# Review of a minibinder against an Actinomycetospora EcsC family protein

The binder covers a largely nonpolar surface of helices and adjoining loops on an EcsC family protein from Actinomycetospora. Leucines and other hydrophobic residues lie among small glycines, alanines and serines, with a few charged side chains nearby.

Target sequence: MASSRGLPDTLVDELWRRAVGGIGPFAGAASVAEDALAATDDDAEAAVRRIVGAHVRLAASSGLLTSLGGAATLVVTAPAGMTGLYLLGTRLAAAVAHLRGRDLDDPVTRTAALVCVLGGDGVELAERTGLDLVNASLLSGLRRLPPEVRAQLDTRIGYRLTSRFTRRGALNVTKLIPVVAGPIGAGADAIAMRTVATFAQAHL

Starting binder, with two helices: SKEKEAIDALFDLGFKYLSVLQEAFDDDDDDGFKKAKKATKSALKLNKTNSKKASFVFNFFKDFFDDDDDD

Computed backbone of the complex, before any changes:
Amino acid sequence: MASSRGLPDTLVDELWRRAVGGIGPFAGAASVAEDALAATDDDAEAAVRRIVGAHVRLAASSGLLTSLGGAATLVVTAPAGMTGLYLLGTRLAAAVAHLRGRDLDDPVTRTAALVCVLGGDGVELAERTGLDLVNASLLSGLRRLPPEVRAQLDTRIGYRLTSRFTRRGALNVTKLIPVVAGPIGAGADAIAMRTVATFAQAHL
Amino acid sequence: SKEKEAIDALFDLGFKYLSVLQEAFDDDDDDGFKKAKKATKSALKLNKTNSKKASFVFNFFKDFFDDDDDD
């Protein structure tokens, strides 16, 4: 099954599996969510805010590290850092879904969370299936889609995520800016993670 | 498969990067600049230790997208 699907679908499957289930000492979404509940006396929305804060701070730290790593090493450290940020963003979205009672084994939950990871691009892709997010929730709309339409949406999400790994191809601009952009890089990654959090809180 | 190997390597690198970051940037905020410098050194060491894996990943995804030769 996995090998009969294109690279973008496989990438998304592995991203979700690792964000939800964890990988080594990197805790999965449900574990992070339950720890946050324990830390906030089972107040789910306080747990959400705690998780958002932690993930935004870590994204800011990653942006600072990437900016300080020097232009000559970005080719190797950028893929690792980008993948790390997507793991964090996906874990954040999945943790919010979990705290709100969504089933992380449900494909609809997965699609909704990944839409939130893509933010505005994800909402655009979802709306192209005919969803009306003004008058219906993302989850209810996705649940009503025919399975083959949702599968097509999942593939488009995978392609968009995969293309983001290569959009750093505007390296000429990035190579000119990174030395000066240290604090700016930290801010940009924090804003990106905050955007994931905003969409997750709005739609999951 | 070669695709599966590339994806596994990509996430292994991402996980290792996050581990360096989490270890270096705990809630003890003394020496924030010193911690960032230490994390950068650890990330560069990680990169050198995993350079063959990183090259494999880069070349696999570069070939997939077919956009260039702007290197």

All structures and binding outcomes here are computed, and none has been tested experimentally. Each design makes replacements in the template, meaning the best binder so far, and is compared with it.

## 1. E3A+Y17I

Carrying E3A+Y17I, the binder is predicted to bind more weakly than the template, which stays. In helix 1, Ala3 gives up the glutamate's hydrogen bond to target Thr10. Ile17 still meets target Leu65 and Ala80, but loses the tyrosine's contact with Gly81 and its hydrogen bonding to Ser62. Either replacement could be responsible.

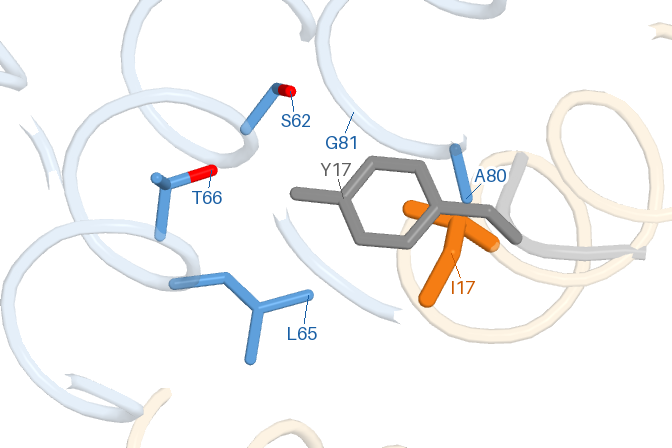
Y17I is shown with the old side chain gray, the new one orange, and target Ser62, Leu65, Ala80 and Gly81 blue. The close-ups each come from a single predicted structure, whose polar contacts are dashed; the text goes by what most predictions agree on, which may be fewer bonds.

## 2. I7Y+L21Y

The I7Y+L21Y variant's predicted affinity is far lower than the template's, and it is dropped. In the template's first helix, Ile7 lies against target Leu7, Thr10, Leu11 and Glu14, and Leu21 against target Ser61, Ser62 and Leu65. The variant cannot be placed reliably, so crowding by the larger rings is only an inference.

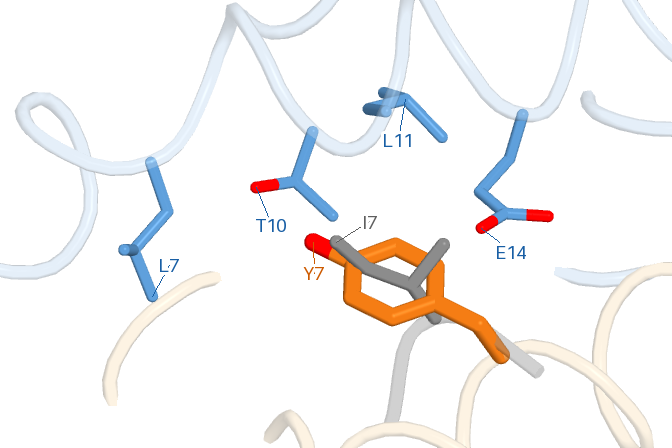
I7Y is shown beside target Leu7, Thr10, Leu11 and Glu14.

## 3. G14E+N47D

With G14E+N47D, modelled binding weakens, and the template stands. Binder Gly14 only grazes the target, whereas Glu14 presses against target Thr83, Gly84 and Leu87 and hydrogen-bonds to the Gly84 backbone. Burying a carboxylate may cost more than these contacts return. In helix 2, Asp47 keeps the contact with target Val76, while elsewhere binder Gln22 loses target Leu58.

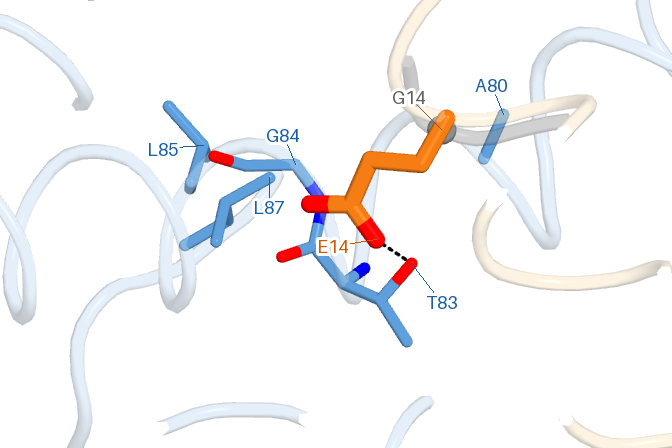
G14E is shown beside target Thr83, Gly84 and Leu87.

## 4. Y17N+L18F

Carrying Y17N+L18F, the binder is expected to be far weaker than the template, which is retained. No dependable bound structure emerges. Asparagine is probably too short to span target Ser62, Leu65, Ala80 and Gly81 as binder Tyr17 does. Phenylalanine may also overfill binder Leu18's site among target Phe26, Gly84, Leu87 and Leu88.

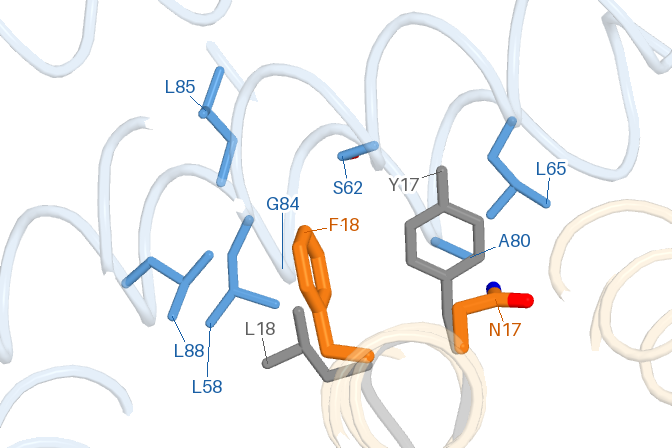
Y17N+L18F is shown with target Ser62, Leu65, Ala80, Gly84 and Leu88.

## 5. A43L+F64Y

The A43L+F64Y variant's computed affinity is higher, and it becomes the template. Both replacements lie in helix 2. Leu43 meets target Leu65 as alanine did, plausibly covering it with more nonpolar surface. Tyr64 keeps the phenylalanine's contact with target Leu7, though here not with Pro8. Neither replacement can take the credit alone.

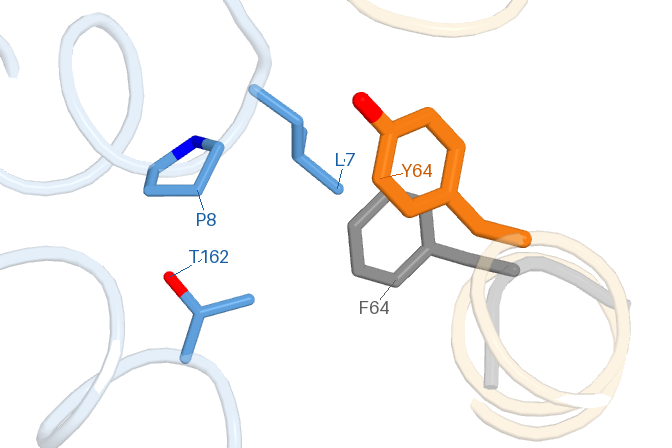
F64Y is shown near target Leu7, Pro8 and Thr162.

## 6. I7N+N47Y

With I7N+N47Y, predicted binding weakens, so neither is kept. Binder Asn7 retains target Thr10 but loses Leu7 and Glu14. In this template, Asn47 hydrogen-bonds to the backbone of target Ala72 and Val76, whereas Tyr47 merely rests against Val76. Binder Asp8 also loses its salt bridge to target Arg18. Both polar and nonpolar losses may matter.

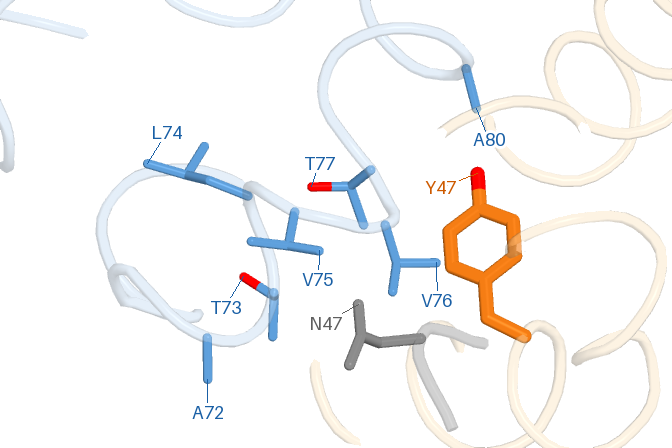
N47Y is shown with target Ala72, Thr73 and Val76.

## 7. F11R+F65L

Carrying F11R+F65L, the binder is predicted to be far weaker, leaving the template unchanged. Binder Phe11 sits among target Leu11, Glu14, Leu15, Arg18, Thr83 and Leu87, while binder Phe65 meets target Tyr159, Thr162 and Thr166. The variant's placement is uncertain, but arginine would bring charge among leucines and close to another arginine. Leucine at 65 may also cover less than the ring.

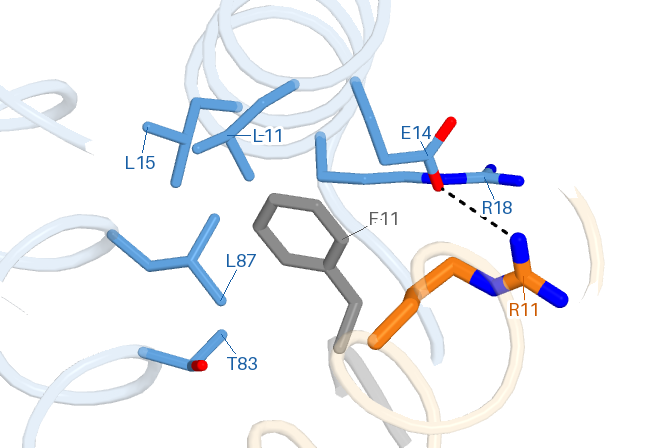
F11R is shown among target Leu11, Leu15, Arg18 and Leu87.

## 8. E3L+F15I

The E3L+F15I variant's modelled affinity is higher, and both replacements carry forward. Binder Leu3 gives up a hydrogen bond to the backbone of target Leu7, but lies against both Gly6 and Leu7, which may suit a nonpolar side chain. Binder Ile15 keeps target Ile23, Phe26 and Leu87 and trades Arg18 for Pro25, perhaps fitting the loop better.

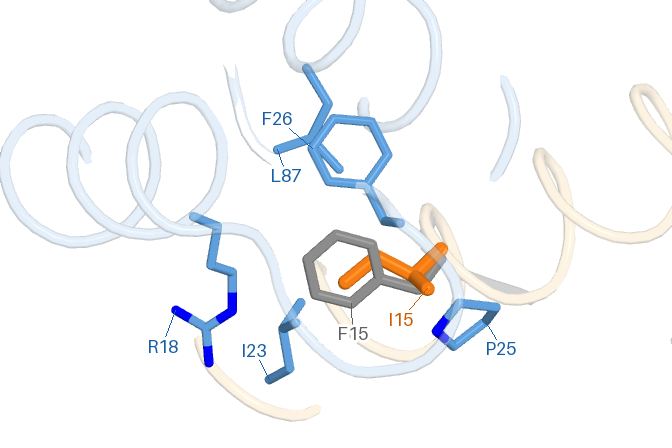
F15I is shown with target Arg18, Ile23, Pro25, Phe26 and Leu87.

## 9. L10R+G14R

With L10R+G14R, computed binding weakens sharply, and the pair is discarded. In the template, Leu10 contacts target Pro79, Thr83 and Phe165, and Gly14 skims target Ala80, Thr83 and Gly84. There is no trustworthy model of the new complex, but such a close approach probably leaves little room or water for long, charged side chains.

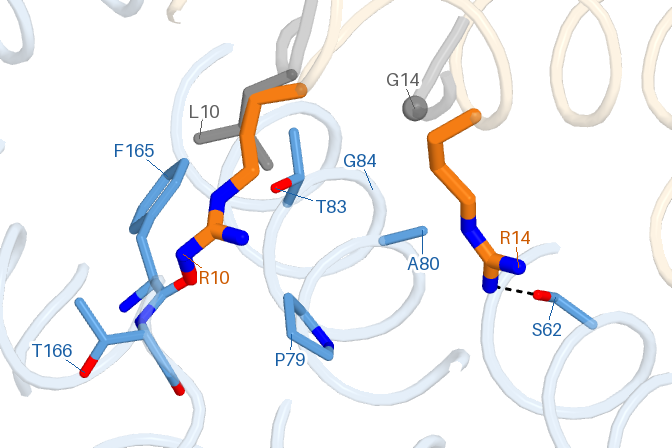
L10R+G14R is shown with target Pro79, Ala80, Thr83, Gly84 and Phe165.

## 10. Y17H+T40N

Carrying Y17H+T40N, the binder is expected to be weaker than the template, which stays. Binder His17 still hydrogen-bonds to target Ser62, but loses the bond to its backbone and the contact with Leu65. Binder Asn40, like the threonine, only brushes the target. Helix 2 also loses contacts with target Thr73, Val75 and Val76. The smaller ring may leave its site underfilled.

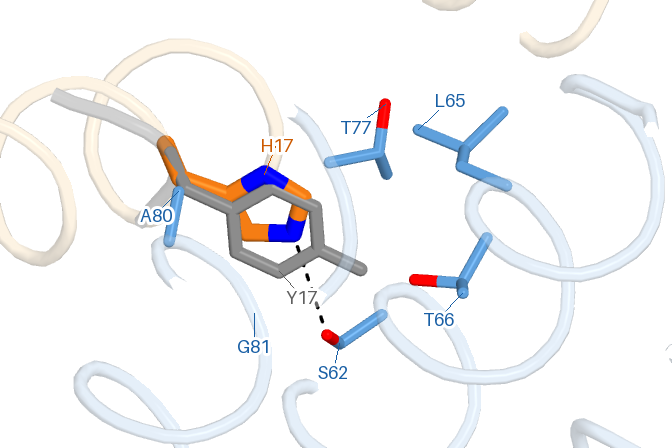
Y17H is shown with target Ser62, Leu65, Ala80 and Gly81.

## 11. T40R+D68N

The T40R+D68N variant's predicted affinity is higher, making it the new template. In helix 2, Arg40 settles against target Leu68, which threonine hardly reached, possibly using its long aliphatic stem. Binder Phe61 also gains target Phe165. Binder position 68 makes no lasting contact before or after, so contacts cannot explain any contribution from it.

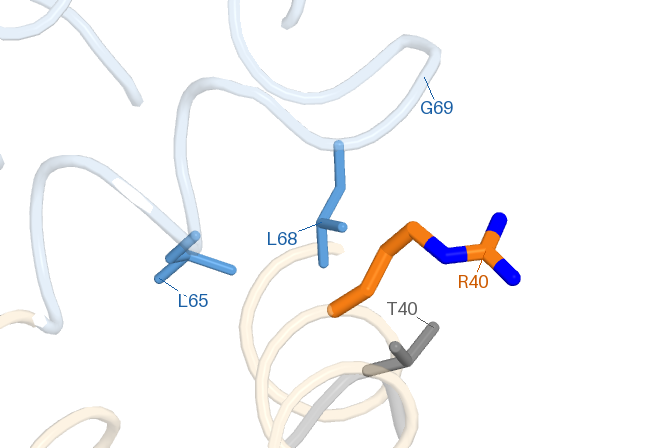
T40R is shown near target Leu65, Leu68 and Gly69.

## 12. K4R+Y17H

With K4R+Y17H, modelled binding weakens greatly, and the template holds. Binder Arg4 forms a salt bridge with target Glu14, where lysine had no stable partner, and binder Asn47 gains a hydrogen bond to target Thr77. However, His17 again loses target Leu65, and contacts elsewhere with target Leu64, Leu68 and Val76 lapse. The polar gains apparently cannot offset the lost packing.

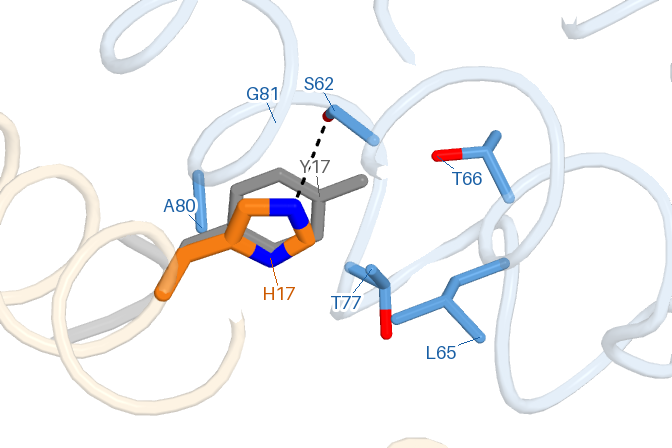
Y17H is shown with target Ser62, Leu65, Thr77 and Ala80.

## 13. D8Y+F58D

Carrying D8Y+F58D, the binder is predicted to be much weaker than the template and is set aside. Binder Tyr8 leans on target Glu14 but forfeits the salt bridge to Arg18. Binder Phe58 lay against target Arg167, yet Asp58, despite its complementary charge, only grazes target Ala170. Contacts with target Leu64, Leu68 and Val75 also disappear, suggesting a wider loosening.

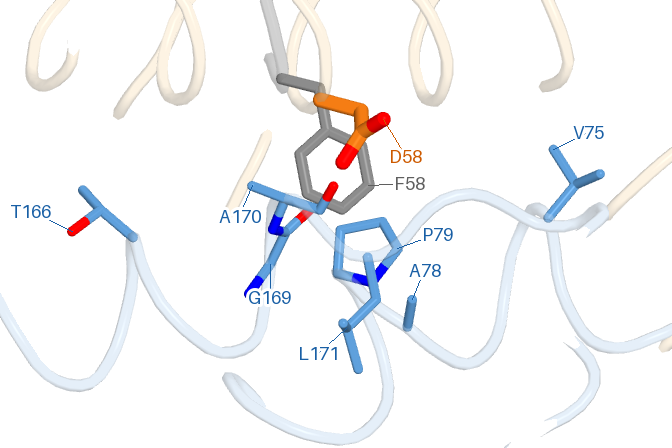
F58D is shown near target Val75, Thr166 and Ala170.

## 14. F60L+Y64M

The F60L+Y64M variant's computed affinity is lower, so the template remains. Binder position 60 has no persistent target contact with either side chain. Binder Met64 keeps target Leu7 but loses Pro8, which a flat ring may cover better. Binder Ile7 and Phe61 lose target Leu11 and Phe165 respectively, and a new salt bridge from binder Asp69 to target Arg167 seemingly fails to compensate.

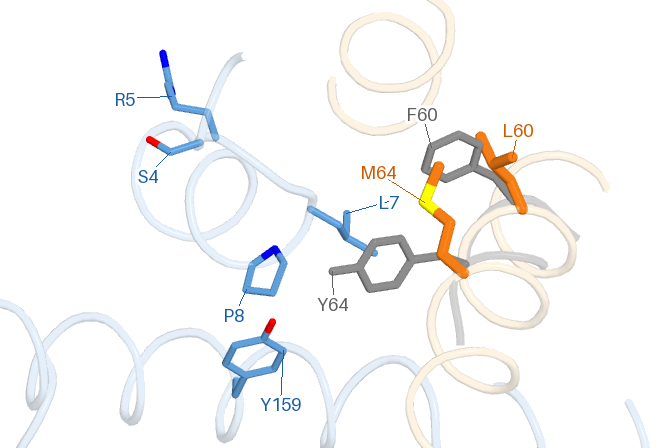
F60L+Y64M is shown near target Leu7, Pro8 and Tyr159.

## 15. Y17H+N47Q

With Y17H+N47Q, predicted binding falls steeply, and neither replacement is adopted. Binder His17 retains only target Ala80 and Gly81, losing Ser62 and Leu65. The template's Asn47 hydrogen-bonds to the backbone of target Val75 and Val76, while the longer Gln47 bonds to that of Thr73 and Thr77. This may unsettle the fit at the loop, as binder Leu46 and Ala54 lose their contacts there.

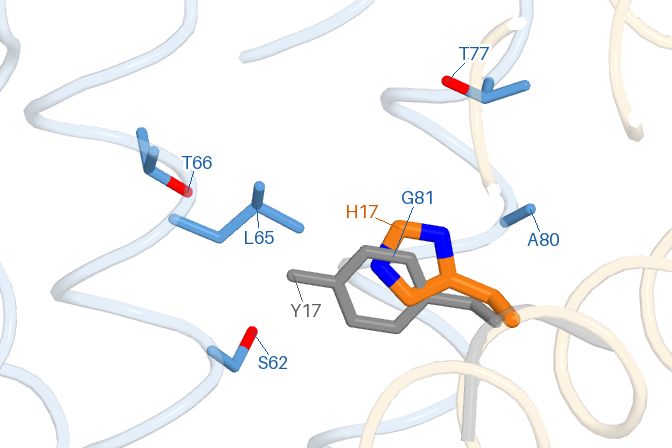
Y17H is shown beside target Ser62, Leu65, Ala80 and Gly81.

## What this target wants from a binder

Design 11 is the best overall. It carries E3L+F15I+T40R+A43L+F64Y+D68N and is predicted to bind far better than the start, with a confidently modelled interface.

Final sequence: SKLKEAIDALFDLGIKYLSVLQEAFDDDDDDGFKKAKKARKSLLKLNKTNSKKASFVFNFFKDYFDDNDDD

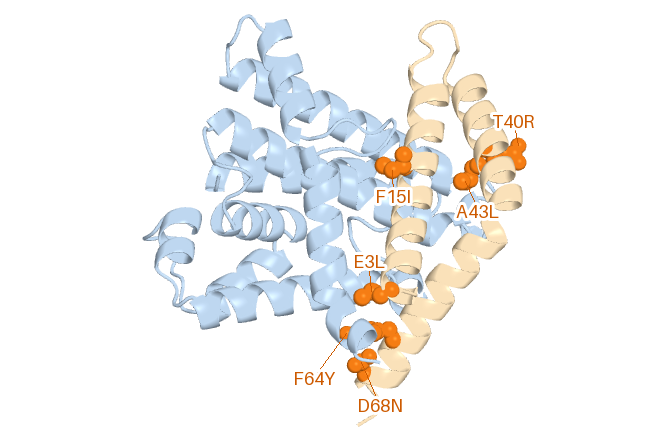
The final complex shows the target in pale blue and the binder in pale orange, with side chains that differ from the start as orange spheres.

The predictions favor a hydrophobic face on binder helix 1: aliphatic residues at 3, 7, 10, 15, 18 and 21, phenylalanine at 11, and glycine at 14, where the target helix comes close. At 17 they favor tyrosine, which both hydrogen-bonds to target Ser62 and reaches Leu65. Every design replacing it fares worse. Binder Asp8 adds a salt bridge to target Arg18.

On helix 2, they favor Arg40 and Leu43 against target Leu68 and Leu65 respectively, and Asn47 for bonding to the target's loop backbone. Aromatic residues at 58, 61, 64 and 65 cover target Leu7, Pro8 and the stretch from Thr162 to Arg167.

The predictions argue against charge at binder positions 10, 11, 14 and 58, bulkier rings at 7, 18 and 21, and trading nonpolar packing for a new salt bridge. Because all replacements come in pairs, each preference at a single position remains an inference.